# Substitutions in a minibinder against a Bacteroidota restriction enzyme domain

The target was a type I restriction enzyme R protein N-terminal domain-containing protein from Bacteroidota.

Target sequence: MSRKIHFLPLEPKERAFRFRKNENYREVFDIIRKKWVVWTKEEMVRQHIIHFLVEDWNIPKNKFQIEGSIKNAERKFRFDILITSYEHPCLLLECKSPEISIDAMAKDQLLNYQSLIDSHFIGWSNGQQTAIYDTQIDSWILSWQHLVEEILKKKGPRS

Starting minibinder sequence: MKVKLYVEKQKNLTLIELIELILAVLDDNPEFGEYEIGQANPDSDDGSGSDIIVITAEEFEKVKNIDDLKKLIKKLLAKQ

In silico complex, binder last:
Amino acid sequence: MSRKIHFLPLEPKERAFRFRKNENYREVFDIIRKKWVVWTKEEMVRQHIIHFLVEDWNIPKNKFQIEGSIKNAERKFRFDILITSYEHPCLLLECKSPEISIDAMAKDQLLNYQSLIDSHFIGWSNGQQTAIYDTQIDSWILSWQHLVEEILKKKGPRS
Amino acid sequence: MKVKLYVEKQKNLTLIELIELILAVLDDNPEFGEYEIGQANPDSDDGSGSDIIVITAEEFEKVKNIDDLKKLIKKLLAKQ
Repeated sequence: MSRKIHFLPLEPKERAFRFRKNENYREVFDIIRKKWVVWTKEEMVRQHIIHFLVEDWNIPKNKFQIEGSIKNAERKFRFDILITSYEHPCLLLECKSPEISIDAMAKDQLLNYQSLIDSHFIGWSNGQQTAIYDTQIDSWILSWQHLVEEILKKKGPRS
Repeated sequence: MKVKLYVEKQKNLTLIELIELILAVLDDNPEFGEYEIGQANPDSDDGSGSDIIVITAEEFEKVKNIDDLKKLIKKLLAKQ
């Protein structure tokens, strides 16, 4: 029996991005990496999600890692967005161009990344459809609040 | 030159689609070095010191092609 994916809305709010033209390229400013990156539809999805989480949900920028990699003994694995909470992986989010549809098959691909990074939440977004899986309760989350509360959980280094 | 361009929310376009259309128009206007493009609610208040262009939903609904959008943006810039 397959579980039905739940898609999270990107709530409408005033949102703006910085752009420039670099000779033959369009660039968008990445507020996390504090640099201009080449504009693509996928990059725009990534920047939209970053701005949404930072501006609408007040997630601190220093919790984000963008387009990084993690090495294990055998492989190097790249990720689009990683958000940490108290130095532990909390959200691993893969960004896709808007024309790429998200379906139930993506769950197995995301769980492969979980085995390498051990993130509490894993998900996908194409800017129109966003789905995030809670690996601890084995369920698609139903609200952004659920994720954000875990990211912002106030807990000392020793508990 | 830094220019801020905002468009009121559209029911039939996503934010990314809107940005792509505006970027296509701005590619033909190289005098802009850096610009800010976004979506705004009709009741937004902006106290910024940068040049600000707001395209209303009514104005955008009249745009049928890229050339219409170019003319609209140039017209609004001339009012600055």

Every structure and outcome described here was predicted by computer, and none was measured in a laboratory.

## 1. Y6→N

The substitution Y6→N was expected to hurt severely. In the starting design, Y6 lay on the binder's first strand and rested against the target's A16. With asparagine there, the binder could no longer be placed on the target with confidence.

An alanine offers a small nonpolar surface that a broad aromatic ring can cover. Asparagine is shorter and more polar, so it probably left that surface bare, and it may also have weakened the binder's own sheet. The starting design was kept.

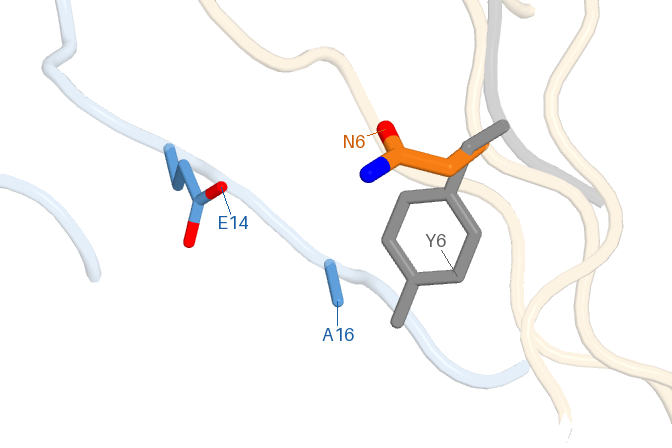
Y6→N beside target residues E14 and A16, with the old side chain in gray, the new one in orange and the target's residues in blue. Only one of the repeated predictions is pictured each time, with dashes for its possible hydrogen bonds; only those that persist from model to model count as bonds in the text.

## 2. I37→F

Compared with the starting design, I37→F was expected to hurt badly. I37 belonged to the binder's second strand, which paired with a target strand. Its backbone was hydrogen-bonded to the target's F17, and its side chain lay against the target's F19. The phenylalanine variant had no reliable bound arrangement.

Both side chains are hydrophobic, so shape was the likelier problem. Isoleucine is compact and branches at its β-carbon, which favors strands, whereas a rigid ring may have crowded the target's aromatic residues. The substitution was discarded.

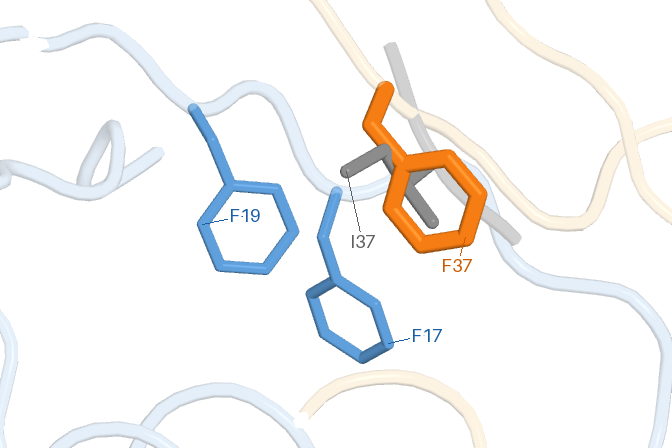
I37→F with the target's F17 and F19.

## 3. I37→P

Proline at the same position, I37→P, was also expected to hurt greatly. The prediction again failed to settle on a complex, leaving no dependable counterpart to isoleucine's contacts with the target's F17 and F19.

Proline has no amide hydrogen to donate, and its ring restricts the backbone, so it commonly disrupts strand pairing. Together with the phenylalanine variant, this suggested that position 37 needed both a regular strand backbone and a side chain of suitable size. Isoleucine stayed.

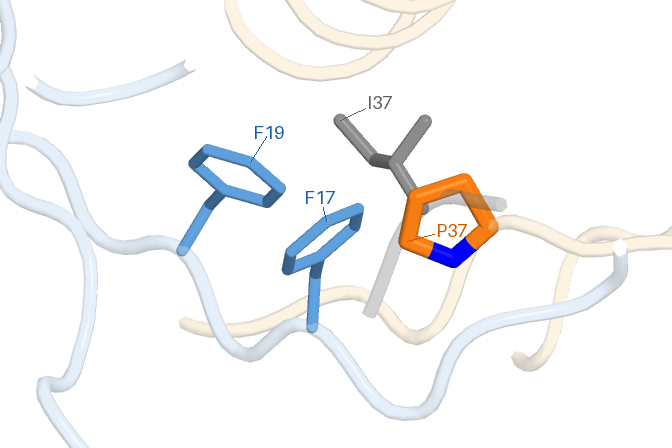
I37→P with the target's F17 and F19.

## 4. L23→N/Q39→I

The double substitution L23→N/Q39→I was expected to hurt by a wide margin. L23, on the binder's first helix, had nestled against the target's F19, R26 and W39. The binder's Q39, on the second strand, had been joined backbone to backbone with the target's R15. How the variant would sit on the target was left uncertain.

Asparagine is a poor substitute for leucine beside aromatic rings, while isoleucine can in principle make the same backbone bonds as glutamine. Position 23 was therefore a plausible cause, but neither substitution was tested alone. Both were dropped.

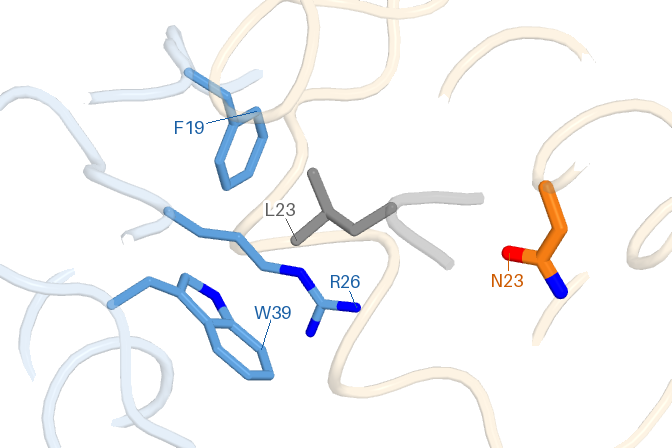
L23→N, with the variant laid onto the earlier design's pose, beside the target's F19, R26 and W39.

## 5. I19→D

I19→D was expected to hurt. From the first helix, isoleucine had reached a hydrophobic patch formed by the target's F17, F19 and M44. Aspartate only grazed the target's W39, K41 and M44, and the binder shifted.

In the new arrangement, the binder's N12, L15 and I22 met the target's P12, G127 and F19, respectively. Meanwhile its T14, L15 and I16 came away from the target's Q128, F17 and M44. Burying a carboxylate among nonpolar groups is costly, which probably drove the rearrangement, and the new contacts evidently did not compensate. The starting design remained the best design so far.

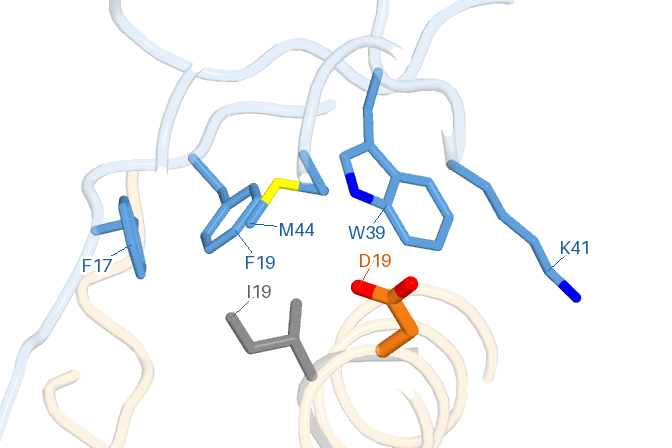
I19→D among the target's F17, F19, W39, K41 and M44.

## 6. E36→G

A large loss was predicted for E36→G, which was expected to hurt. E36 sat in the binder's second strand, with its side chain against the target's A16. The glycine variant gave no trustworthy placement on the target.

Glycine removed the side chain that had covered the alanine and made the backbone more flexible. Since the binder's neighboring Y35 and I37 both formed backbone hydrogen bonds to the target, a looser strand could have cost much more than the local contact. Glutamate was retained.

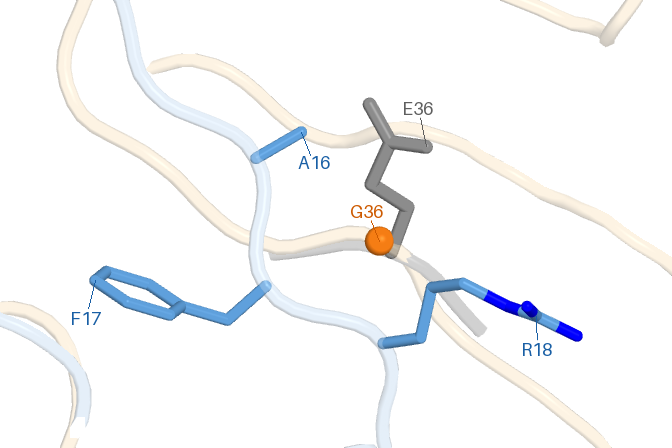
E36→G opposite the target's A16, F17 and R18.

## 7. T14→S/G33→D

Together, T14→S/G33→D were expected to help. Both lay in binder loops. T14 had leaned on the target's Q128, which the smaller serine only brushed. G33 had been in faint contact with the target's F19, R20 and K21, whereas D33 formed a backbone-to-backbone hydrogen bond with K21. An unfavorable approach between the binder's K2 and the target's R18, both positive, also disappeared.

Aspartate may have steadied the loop just before the second strand and so extended the pairing. The new bond did not involve its charged side chain, however, and neither substitution could be credited separately. Both were carried forward in the new best design so far.

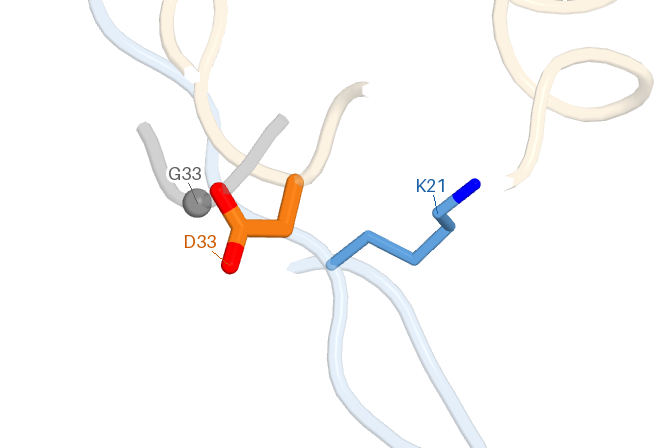
G33→D beside the target's K21.

## 8. E20→R

When made in that design, E20→R was expected to hurt. E20, on the first helix, had lain against the target's W39 and K41 and formed a salt bridge with the lysine. Arginine still touched W39, but it put a positive charge close to K41.

A long side chain of either sign could thus rest on the tryptophan, and the likely penalty was the exchange of attraction for repulsion. A new contact between the binder's N41 and the target's E14 did not offset it, and the variant was set aside.

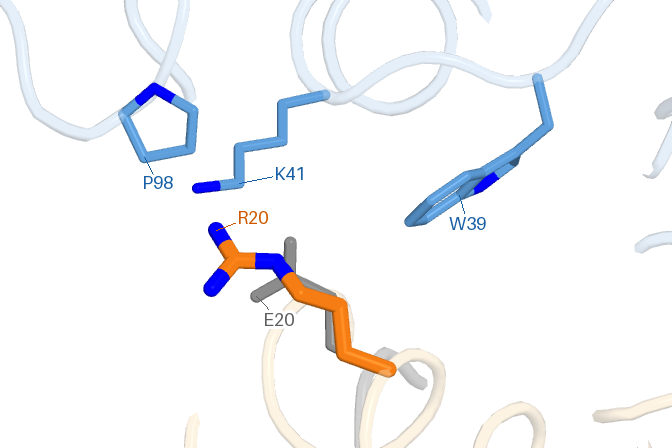
E20→R near the target's W39, K41 and P98.

## 9. E34→R

E34→R, a charge reversal on the second strand, was likewise expected to hurt. Glutamate had formed a salt bridge with the target's R18 and lain alongside its R20. Arginine kept the contact with R20, now between like charges, and lost the salt bridge.

These arginines project from the same face of the target strand, making a positive patch that probably suited an acidic partner. E34 was kept.

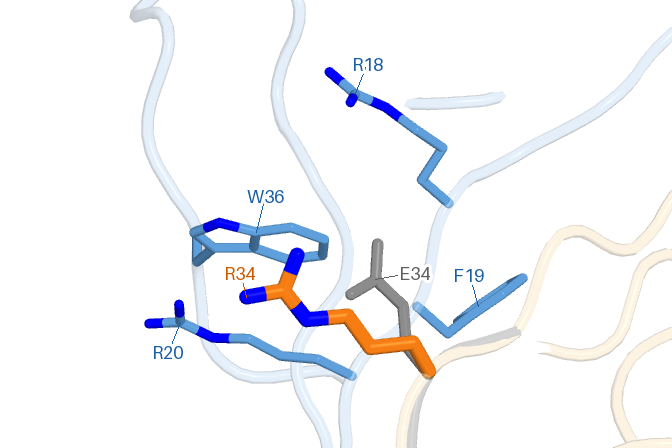
E34→R with the target's R18, F19, R20 and W36.

## 10. L26→I

Although chemically conservative, L26→I was expected to hurt severely. This position on the first helix made only marginal contact with the target's K21, whether it held leucine or isoleucine. Elsewhere, the binder's L15 lost its contact with the target's H48.

The contacts did not explain so large an effect. One possibility was that β-branched isoleucine fitted the helix or the binder's core less well. Leucine stayed in place.

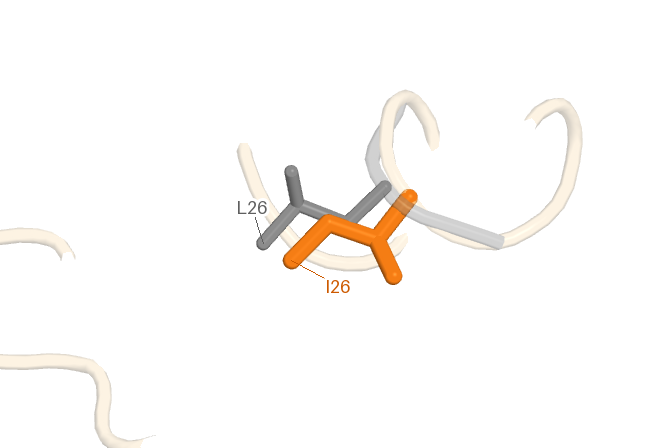
L26→I, with no target residue close enough to be drawn.

## 11. A40→V

The substitution A40→V was expected to help. At the end of the second strand, alanine had scarcely reached the target's E14, while valine sat against it. The binder's D27 also gained a contact with the target's K21.

Valine favors strands, and its extra methyl groups can cover the nonpolar stem of a glutamate side chain. Either property could have contributed. This variant became the best design so far, carrying T14→S/G33→D/A40→V.

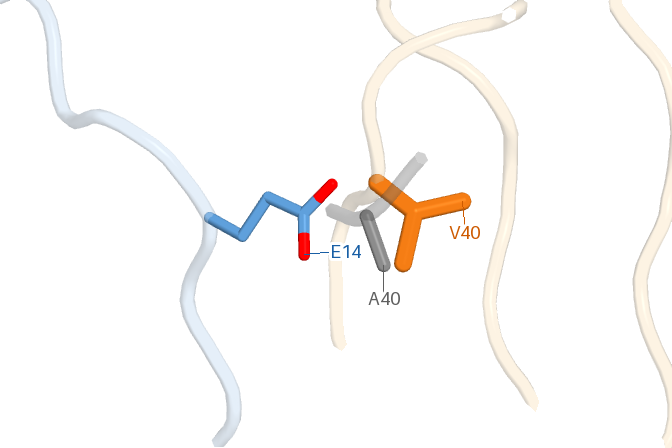
A40→V beside the target's E14.

## 12. A24→Q/Y35→L

The pair A24→Q/Y35→L was expected to hurt greatly. On the first helix, glutamine made fuller contact with the target's R26 than alanine had. On the second strand, Y35 had been backbone-bonded to the target's F19 and had rested against F19 and K21, but leucine held no consistent contact with the target.

The binder moved, and its I16, E20 and D27 parted from the target's H48, K41 and K21, respectively. Losing the aromatic ring may have unseated the strand, although the larger residue at position 24 could also have displaced the helix. Neither substitution was kept.

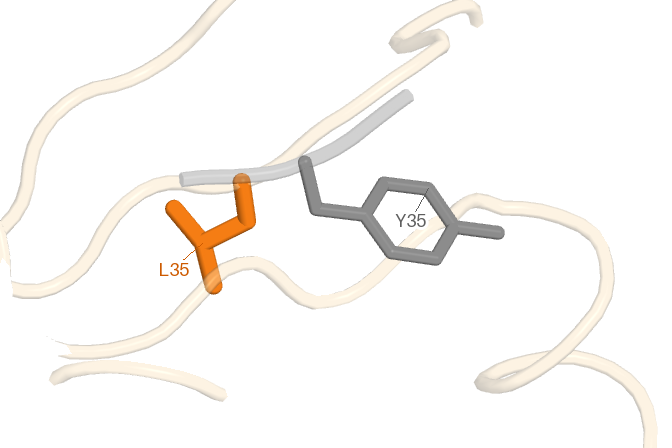
Y35→L, with the old binder laid onto the new pose and no target residue close enough to be drawn.

## 13. I16→K

I16→K was expected to hurt badly. Near the start of the first helix, isoleucine had fitted against M44, V45 and H48 on a target helix. Lysine left those residues and only skimmed the target's Q128. The binder's L15, E20 and D27 also lost contact with the target's F17, K41 and K21, respectively.

This largely nonpolar site probably could not accommodate a charged group. The losses along the binder's helix suggested that position 16 helped seat the whole segment. The variant was rejected.

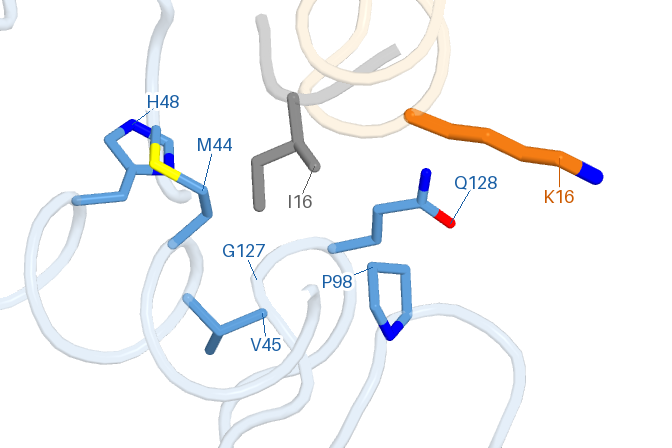
I16→K with the target's M44, V45, H48, P98, G127 and Q128.

## 14. V40→W

Enlarging position 40 further, with V40→W, was expected to hurt. Despite its size, tryptophan made only slight contact with the target's E14, against which valine had fitted. The binder's I16 and D27 also drew away from the target's H48 and K21.

The series suggested a preferred size: alanine was too short to make much contact, and tryptophan seemed too bulky to settle in. Valine was retained.

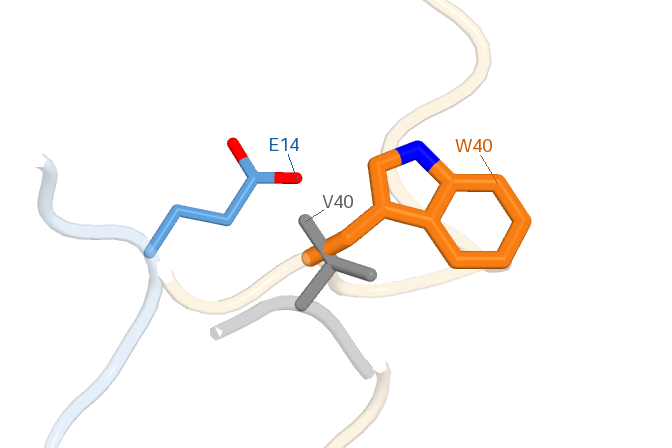
V40→W beside the target's E14.

## 15. D46→R

D46→R was expected to help. In the loop after the second strand, aspartate had made no lasting contact with the target. Arginine lightly touched the target's E14, R15 and A16, while the binder's D27 lost its close fit against the target's K21.

Replacing a negative charge with a positive one near E14 may have been favorable. No salt bridge appeared, though, and the target's R15 is itself positive, so the contacts explained little of the gain. The substitution was added to the best design so far.

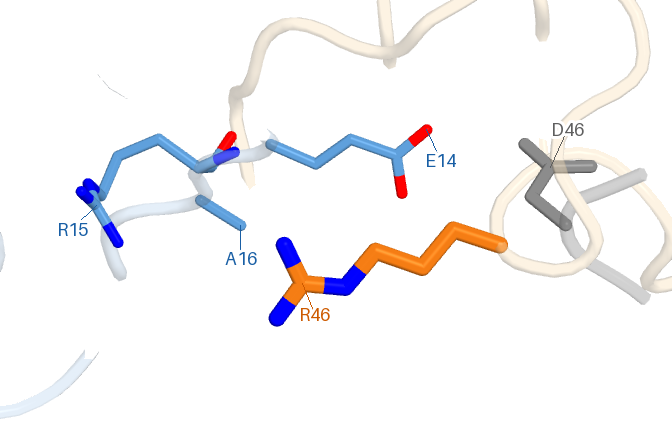
D46→R near the target's E14, R15 and A16.

## 16. I16→L

I16→L was expected to make little difference. Leucine preserved isoleucine's contacts with the target's M44, V45 and H48 and also reached G127, while the binder's neighboring L15 lost touch with H48.

Taken with the lysine variant, this suggested that the site needed a hydrophobic side chain but tolerated different branching. With no clear gain, isoleucine stayed.

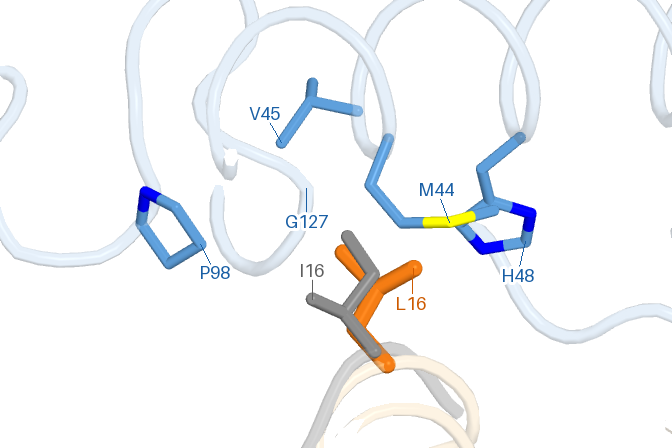
I16→L with the target's M44, V45, H48, P98 and G127.

## The final design

The best design overall was variant 15, which carried T14→S/G33→D/A40→V/D46→R. Its interface was predicted with confidence, and together the substitutions were expected to help greatly relative to the start.

Final minibinder sequence: MKVKLYVEKQKNLSLIELIELILAVLDDNPEFDEYEIGQVNPDSDRGSGSDIIVITAEEFEKVKNIDDLKKLIKKLLAKQ

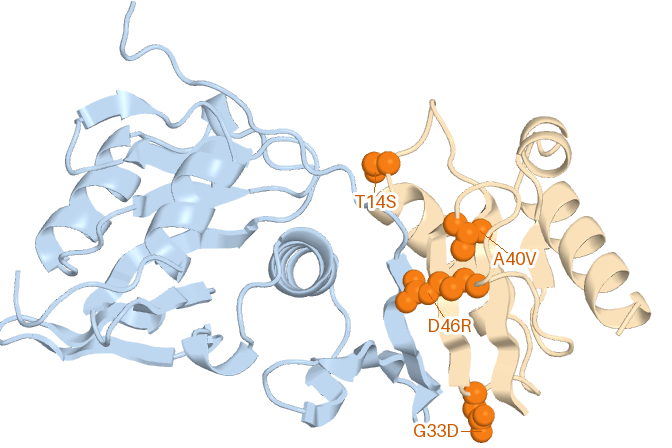
The whole final complex, with the target in pale blue, the binder in pale orange and the side chains that differ from the start as orange spheres.

## What this target wants from a binder

The predictions favored a strand paired with the target's R15 to K21, through the backbones of binder residues D33, Y35, I37 and Q39. The preferred side chains there were acidic at 34, opposite the target's R18, compact and β-branched at 37, and valine-sized at 40, against the target's E14. The best design also kept tyrosine at 35, with Y6 and E36 retained near the target's A16.

Beside the strand, the predictions favored a helix with hydrophobic residues at binder positions 15, 16, 19 and 23, covering the target's F17, F19, W39, M44, V45 and H48. Acidic residues flanked this face, with the binder's E20 beside the target's K41 and D27 bridging to its R26. Arginine was preferred to aspartate at binder position 46.

The predictions argued against lysine at binder position 16, aspartate at 19, positive charge at 20 or 34, and asparagine at 6. They also disfavored glycine or proline within the pairing strand and large rings at 37 or 40. Even leucine 26, which hardly met the target, was best left unchanged.